# Side-chain replacements in a minibinder against a Tfx domain protein

The target is the DNA binding protein Tfx C-terminal domain-containing protein from Ignicoccus hospitalis, possibly a single domain of it.

Target sequence: MLRSKGYGVTEIAKMLNTSKQNVTSLIKRGMKNVKKYEVTYKLLKASGAKRVVFFDEGVKLYDVASQLIKIADSLSIKLKGNINDIMSYLKFEGDVINGALAKPHAVGVLEDGHLVVLKDEALEEFGKLVTLYETVVNKGDLSER

Starting binder, a 93-residue minibinder: SYKLKFAKKLYLAAELAKEQGLDTAVALYFFFSRHMNEFVKDPELRDRIIDEGGEIAAGAESEDDLDAVVDDFVDLLDKNGVFDNPEFQAMLN

Predicted complex (target, then binder):
């Protein structure tokens, strides 16, 4: 996904005013870590979500989309597209088998009506970041030591 | 006082990130962004602060840069009046 956002070798080299060899080295490392780059991008988007909703394995895709629409409505956010567009996006971003989630997911509702879908490593890392945030907010004063 | 309290929270966040195996820059940006989303009500100001905070986080290369990163985050909030916000002050207490 993030590779389609201008990750071409020649284009990057011009933007950074650097050699193609240096760009090739960075891309070689990034291609081994494309999943990590995508994970980080999703975590950064999720940091701005107005609400994050957790869905267990087995929840029907239609119910996921319907629930997200209801939650967005409660936040006065209009999701991009109709319910079919939302379901198609969830199929593209998530893991769906027989019309249901194949594993746990979290979905962030962004202020502009976009969604961010978290699964696998991104979901695990997001859980750690949320726990970290809550720990620092609740404990957060070193004077407690 | 409020600057020091927030700086301590940033250092704690960085330490917890290391313990959890999280990328420190990502963790600090995540922590920072969620605070700004909660406490900065003006969307234009909030989004500018978060975007500048993203540049600060993206500039961090290693643990050796942590002091500079923390100072830059604190300075960003200070210049934008965030430490004068009573709700933010209450959260820090």
């Amino acid at each position: 996904m993030l590779r389609s956002k201008g990750y071409g070798v020649t284009e990057i080299a011009k933007m950074l005013n650097t050699s193609k060899q240096n760009v090739t080295s960075l891309i070689k490392r990034g291609m081994k870590n494309v999943k990590k780059y995508e994970v980080t991008y999703k975590l950064l988007k999720a940091s701005g979500a107005k609400r994050v909703v957790f869905f267990d394995e087995g929840v029907k895709l239609y119910d996921v989309a319907s629930q997200l629409i209801k939650i967005a409505d409660s936040l006065s956010i209009k999701l991009k597209g109709n319910i079919n567009d939302i379901m198609s996006y969830l199929k593209f971003e998530g893991d769906v088998i027989n019309g249901a989630l194949a594993k746990p997911h979290a979905v962030g509702v962004l202020e502009d009506g976009h969604l961010v879908v978290l699964k696998d490593e991104a979901l695990e890392e997001f859980g750690k970041l949320v726990t970290l945030y809550e720990t620092v907010v609740n404990k957060g004063d070193l004077s407690e030591r | 006082s409020y600057k020091l309290k927030f700086a301590k929270k940033l250092y704690l966040a960085a330490e917890l990130a290391k313990e959890q195996g999280l990328d420190t820059a990502v963790a600090l940006y995540f922590f920072f962004s969620r605070h700004m989303n909660e406490f900065v009500k003006d969307p234009e100001l909030r989004d500018r602060i978060i975007d500048e905070g993203g540049e600060i986080a993206a500039g961090a290369e290693s643990e050796d840069d942590l002091d500079a990163v923390v100072d830059d985050f604190v300075d960003l909030l200070d210049k934008n009046g965030v430490f004068d916000n009573p709700e933010f002050q209450a959260m820090l207490n």

The site lies mainly on helical stretches of the target, around Lys36 to Gly48 and Glu125 to Asp141, with Glu111 in a loop. All structures and binding outcomes here come from computation, without laboratory measurement. Each variant modifies the baseline, the best binder so far.

## Variant 1

Problem: What follows from changing binder leucine 12 to arginine (helix 1) and alanine 27 to tryptophan (helix 2)?

Solution: The pair is predicted to be strongly deleterious, leaving no reliable pose. In the baseline, Leu12 rests against target Val136, and Ala27 grazes target Leu129 and Leu132. Added charge or excess bulk could each disturb this nonpolar surface.

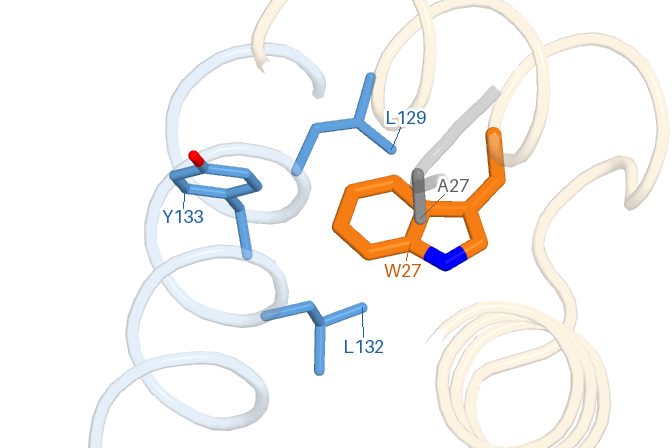
Alanine 27 to tryptophan near target Leu129, Leu132 and Tyr133, with the old side chain gray, the new one orange and target residues blue. Here and below, any dashes link polar atoms that lie close in one sampled model; the text goes by what most predictions agree on, which may be fewer bonds.

## Variant 2

Problem: How does the binder fare with alanine 13 to phenylalanine (helix 1) and histidine 35 to aspartate (helix 2)?

Solution: The calculation favors this variant, which becomes the baseline. Ala13 only brushes the target, whereas Phe13 packs against its Leu129, Leu132, Tyr133 and Val136. Asp35 hydrogen-bonds to target Tyr133, where His35 simply packs. Together these gains plausibly outweigh losing binder Glu38's bond to that tyrosine and binder Leu16's contact with target Thr135.

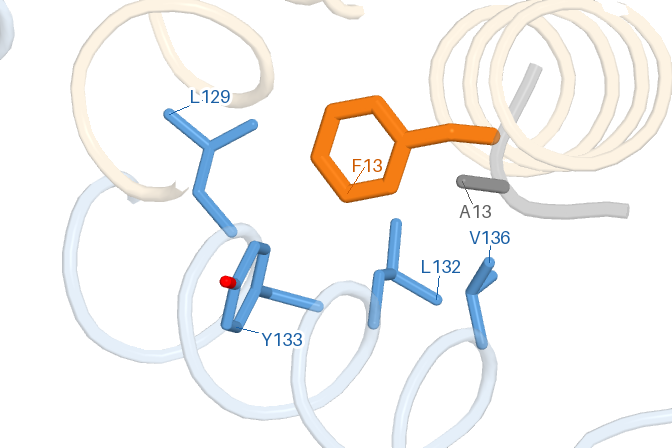
Alanine 13 to phenylalanine beside target Leu129, Leu132, Tyr133 and Val136.

## Variant 3

Problem: What is the effect of leucine 16 to lysine (helix 1) with arginine 34 to histidine (helix 2)?

Solution: It is strongly disfavored by the calculation. Binder position 16 still touches target Leu132, and position 34 still touches target Tyr133, so the contacts leave the decline unexplained.

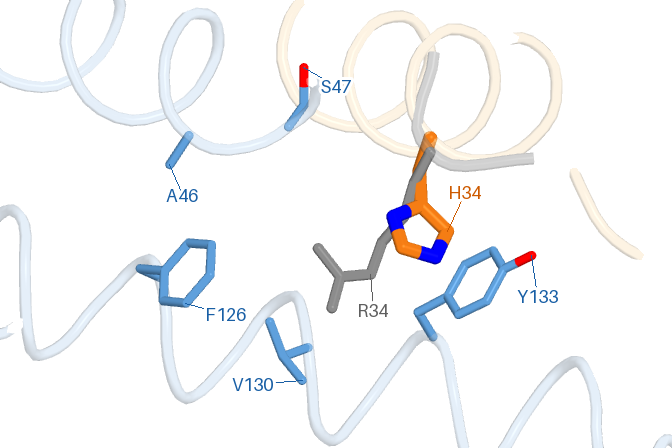
Arginine 34 to histidine near target Ser47, Phe126 and Tyr133.

## Variant 4

Problem: What happens with phenylalanine 13 to isoleucine (helix 1) and asparagine 37 to threonine (helix 2)?

Solution: The predicted effect is severely deleterious, and the binder's placement becomes uncertain. Isoleucine may fit poorly against the target patch Phe13 covers, or threonine may disrupt Asn37's contact with target Gly48.

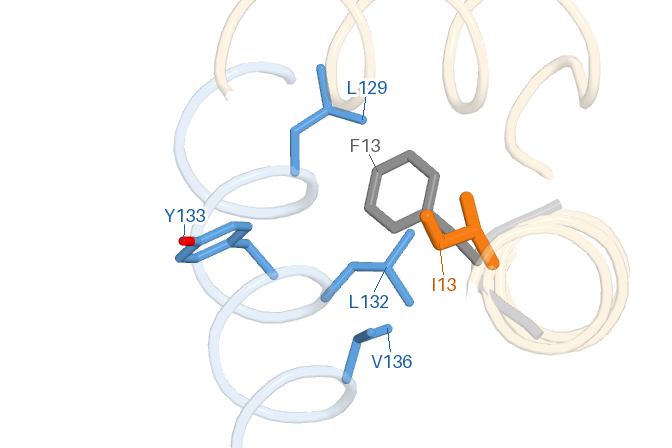
Phenylalanine 13 to isoleucine beside target Leu129, Leu132, Tyr133 and Val136.

## Variant 5

Problem: How does phenylalanine 13 to arginine, alone in helix 1, compare?

Solution: It is predicted to be neutral, so Phe13 stays. Of the ring's target partners, Arg13 keeps only Val136. However, binder Phe31 trades that valine for target Leu129 and Leu132, and binder Ser33 gains a hydrogen bond to target Ser47. These adjustments may compensate.

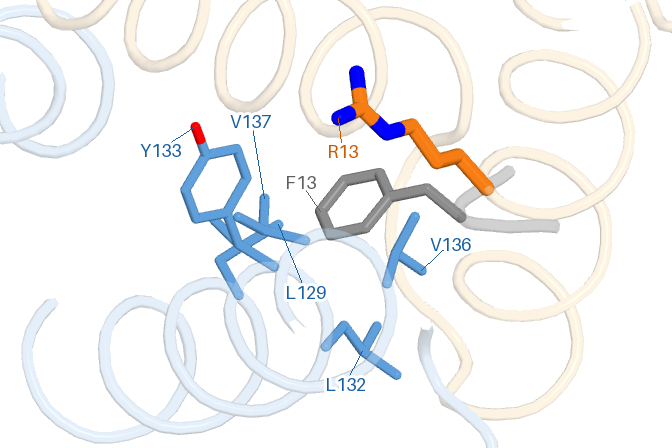
Phenylalanine 13 to arginine near target Leu129, Leu132, Tyr133 and Val136.

## Variant 6

Problem: What comes of phenylalanine 13 to valine (helix 1) plus arginine 34 to phenylalanine (helix 2)?

Solution: The calculation heavily disfavors the pair. Val13 retains target Leu132 and Val136 but misses Leu129 and Tyr133, while Phe34, like Arg34, lies against target Tyr133. The pose shifts, and binder Asp51 forms hydrogen bonds to target Ser19 and Asn22, which apparently cannot make up for the disturbed fit.

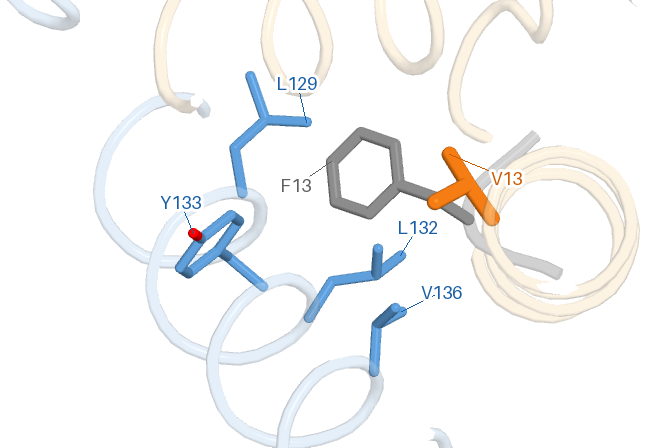
Phenylalanine 13 to valine beside target Leu129, Leu132, Tyr133 and Val136.

## Variant 7

Problem: Within helix 2, what do phenylalanine 30 to proline and asparagine 37 to tyrosine do?

Solution: They are predicted to be highly deleterious, with no dependable binding arrangement. Proline removes the ring that meets target Ser47, Phe126 and Leu129, and may distort the helix. Tyrosine could also crowd target Gly48.

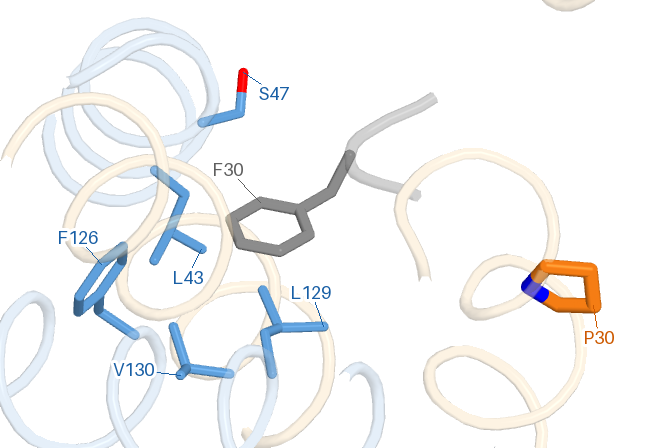
Phenylalanine 30 to proline, overlaid on the baseline's pose, near target Ser47, Phe126 and Leu129.

## Variant 8

Problem: What results from glutamine 20 to tryptophan (helix 1) and aspartate 23 to tryptophan (the following loop)?

Solution: This combination is strongly disfavored by the calculation. Both original residues make little contact, whereas Trp20 packs against target Lys128, Thr131 and Leu132, and Trp23 against target Lys36 and Val39. Binder Asn37 loses target Gly48, but the cause of the decline is unclear. More contact need not mean better predicted binding.

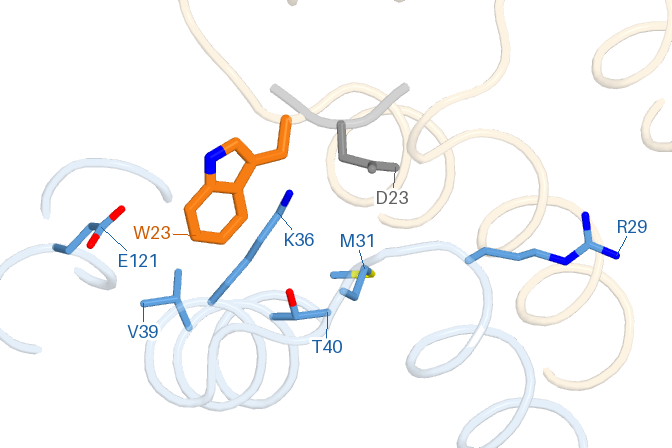
Aspartate 23 to tryptophan near target Lys36, Val39 and Thr40.

## Variant 9

Problem: How do phenylalanine 13 to tryptophan (helix 1) and phenylalanine 30 to asparagine (helix 2) perform together?

Solution: A large deleterious effect is predicted. The binder adopts a different pose, with Trp13 on target Leu44 and Asn30 on target Tyr37. Both positions leave the surface around target Leu129, suggesting that enlarging one ring while swapping the other for a polar group spoils the fit.

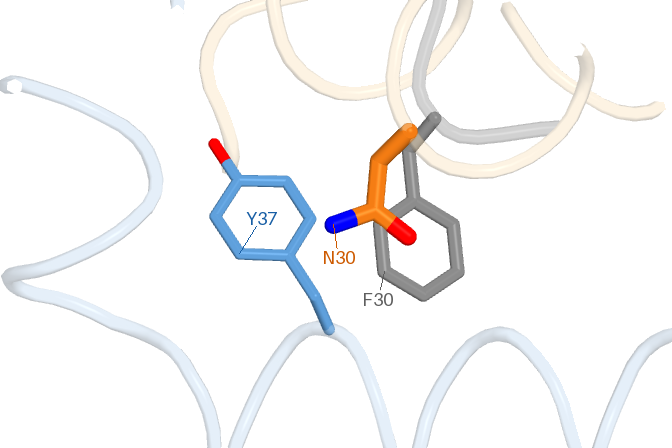
Phenylalanine 30 to asparagine near target Tyr37, with the baseline overlaid on the variant's pose.

## Variant 10

Problem: What does glutamate 38 to arginine, in helix 2, do to predicted binding?

Solution: The replacement is predicted to be beneficial and joins the baseline. Glu38 has no persistent target contact at this stage, while Arg38 both packs against target Tyr133 and hydrogen-bonds to it. Its long chain and flat guanidinium group probably suit the tyrosine's ring and hydroxyl.

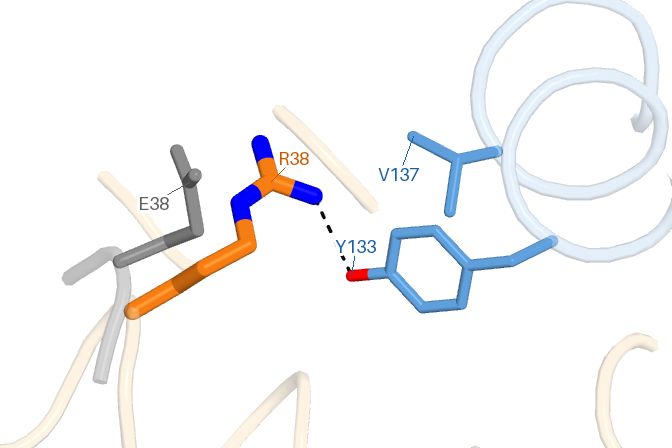
Glutamate 38 to arginine near target Tyr133 and Val137.

## Variant 11

Problem: What follows from alanine 17 to glutamate (helix 1) with arginine 38 to tyrosine (helix 2)?

Solution: The calculation sharply disfavors them and finds no trustworthy pose. Ala17 lightly touches target Leu132, so glutamate may force a charge against a nonpolar surface. Tyrosine may also fail to reproduce Arg38's interactions with target Tyr133.

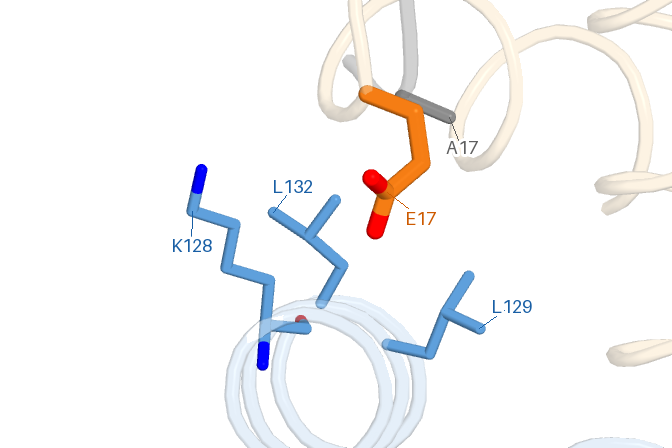
Alanine 17 to glutamate, overlaid on the baseline's pose, near target Lys128, Leu129 and Leu132.

## Variant 12

Problem: How does the binder respond to phenylalanine 30 to valine (helix 2) and aspartate 47 to glutamate (helix 3)?

Solution: The pair is predicted to be very deleterious, and the pose is unresolved. Binder Asp47 has no lasting target contact, so the likelier cause is that valine cannot span target Leu43, Ser47, Phe126 and Leu129 as Phe30 does.

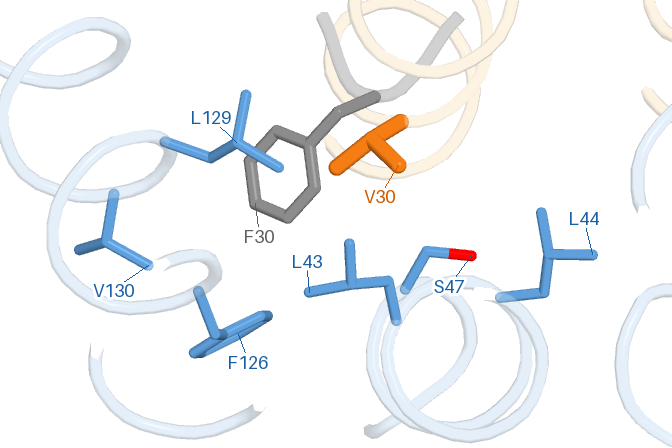
Phenylalanine 30 to valine near target Leu43, Ser47, Phe126 and Leu129.

## Variant 13

Problem: In helix 3, what is the effect of glutamate 55 to valine and alanine 58 to phenylalanine?

Solution: The predicted effect is neutral, and neither is kept. These positions make no consistent target contact before or after, so the added nonpolar surface presumably finds no partner.

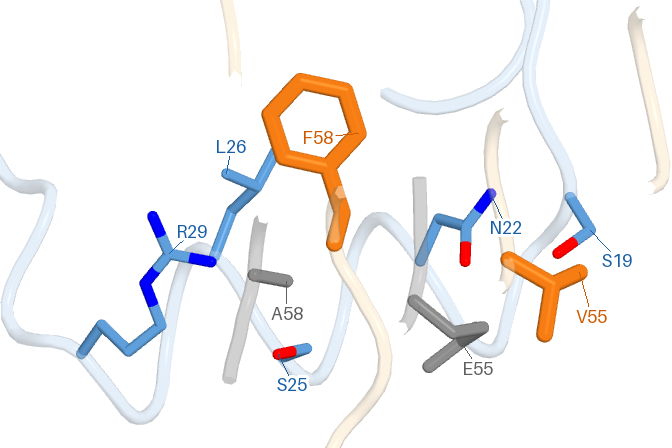
Glutamate 55 to valine and alanine 58 to phenylalanine, shown with target Asn22, Ser25, Leu26 and Arg29.

## Variant 14

Problem: What happens with alanine 27 to valine (helix 2) and alanine 60 to aspartate (a loop)?

Solution: This variant is heavily disfavored by the calculation and lacks a credible pose. Ala27 skims target Leu129, while Ala60 makes no stable contact. Since the variant with Trp27 also loses its pose, space at position 27 may be tight, though neither replacement is tested alone.

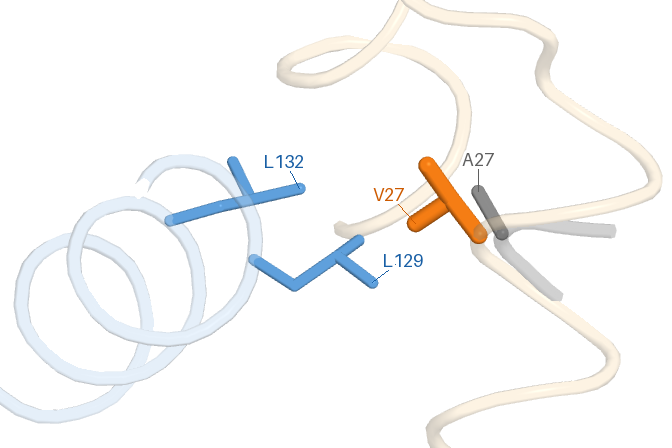
Alanine 27 to valine near target Leu129 and Leu132.

## Variant 15

Problem: How does lysine 9 to tyrosine, in helix 1, fare?

Solution: It is predicted to be strongly deleterious. Both side chains pack against target Val136, but only lysine hydrogen-bonds to its backbone. As this is the sole replacement, that bond probably matters.

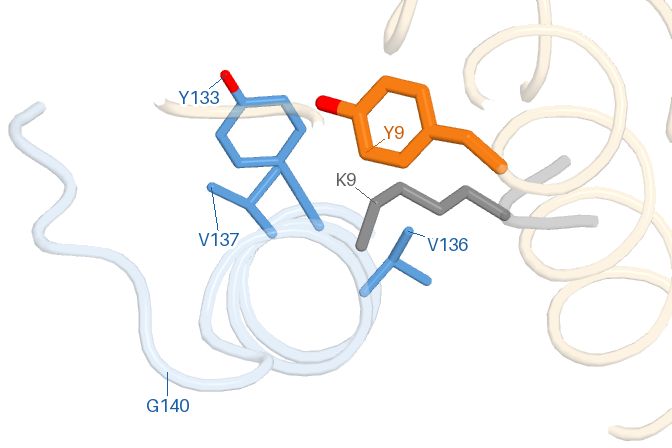
Lysine 9 to tyrosine near target Val136, Val137 and Gly140.

## Variant 16

Problem: What comes of valine 26 to threonine (helix 2) plus phenylalanine 73 to methionine (helix 4)?

Solution: The pair is favored by the calculation, and both enter the baseline. Thr26 preserves Val26's packing against target Thr40 while adding polarity, and position 73 has no regular target contact either way. Binder Ser33 gains a hydrogen bond to target Ser47, which may help, but neither replacement can be credited alone.

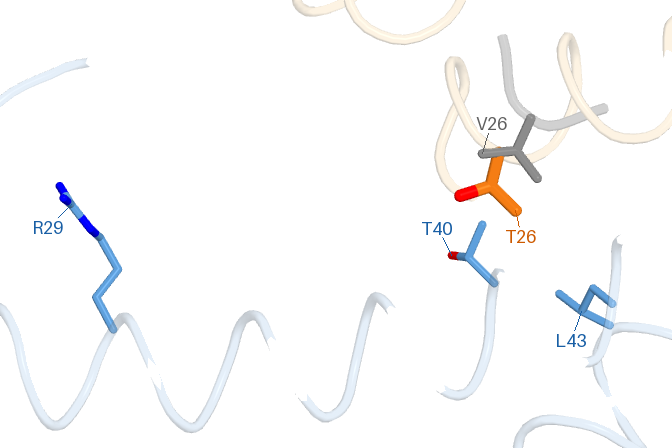
Valine 26 to threonine near target Thr40 and Leu43.

## Variant 17

Problem: What results from leucine 16 to phenylalanine (helix 1) and phenylalanine 30 to leucine (helix 2)?

Solution: The exchange is predicted to be severely deleterious, with no well-defined pose. Phe16 may crowd target Leu132, which Leu16 touches, or Leu30 may underfill the space by target Leu43, Phe126 and Leu129. Nonpolar character alone seems insufficient.

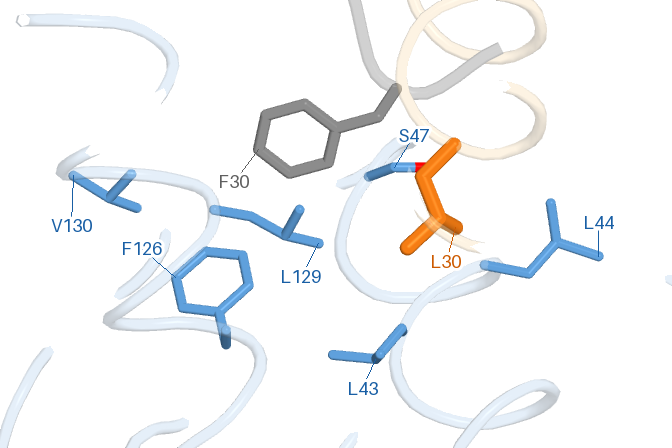
Phenylalanine 30 to leucine near target Leu43, Ser47, Phe126 and Leu129.

## Variant 18

Problem: How do phenylalanine 13 to alanine (helix 1) and alanine 90 to lysine (helix 5) compare with the baseline?

Solution: The calculation disfavors them. Ala13 gives up the ring's broad packing and only grazes target Val136, while position 90 remains without a sustained contact. The pose shifts, and binder Phe31 gains target Leu132 but loses Val137. The missing ring is the likelier cause.

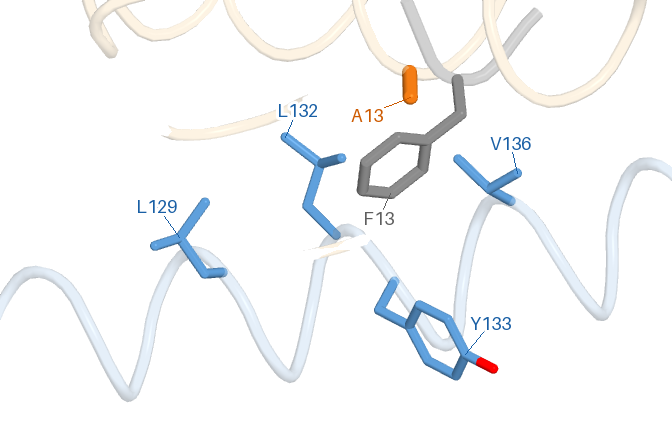
Phenylalanine 13 to alanine beside target Leu129, Leu132, Tyr133 and Val136.

## The final design

Variant 16 is the best overall, with a confidently modelled interface and a far better predicted outcome than the start. It carries alanine 13 to phenylalanine, valine 26 to threonine, histidine 35 to aspartate, glutamate 38 to arginine and phenylalanine 73 to methionine.

Final sequence: SYKLKFAKKLYLFAELAKEQGLDTATALYFFFSRDMNRFVKDPELRDRIIDEGGEIAAGAESEDDLDAVVDDMVDLLDKNGVFDNPEFQAMLN

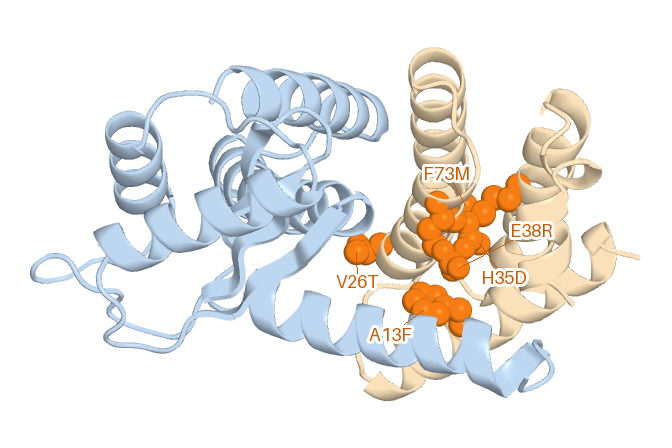
The whole final complex, with the target pale blue, the binder pale orange and side chains differing from the start as orange spheres.

## What this target wants

The predictions favor an aromatic center. Binder Phe30 covers target Leu43, Phe126 and Leu129, and every variant replacing it fares much worse, although each carries another replacement. Binder Phe13 and Phe31 cover the area around target Tyr133 and Val136, flanked by binder Leu12 and Leu16. Position 13 also tolerates arginine, apparently through repacking.

Around this center, the calculations favor hydrogen bonds: binder Lys9 to target Val136's backbone, binder Asp35 and Arg38 to target Tyr133, and binder Ser33 and Arg34 to target Ser47. Binder Asp23 and Arg46 form salt bridges with target Lys36 and Glu111, respectively. Single replacements most directly support Lys9 and Arg38.

The predictions argue against losing Lys9's backbone bond and, less certainly, against shrinking Phe30, enlarging Ala27, adding charge at binder positions 12, 16 or 17, or placing tryptophans at 20 and 23 together.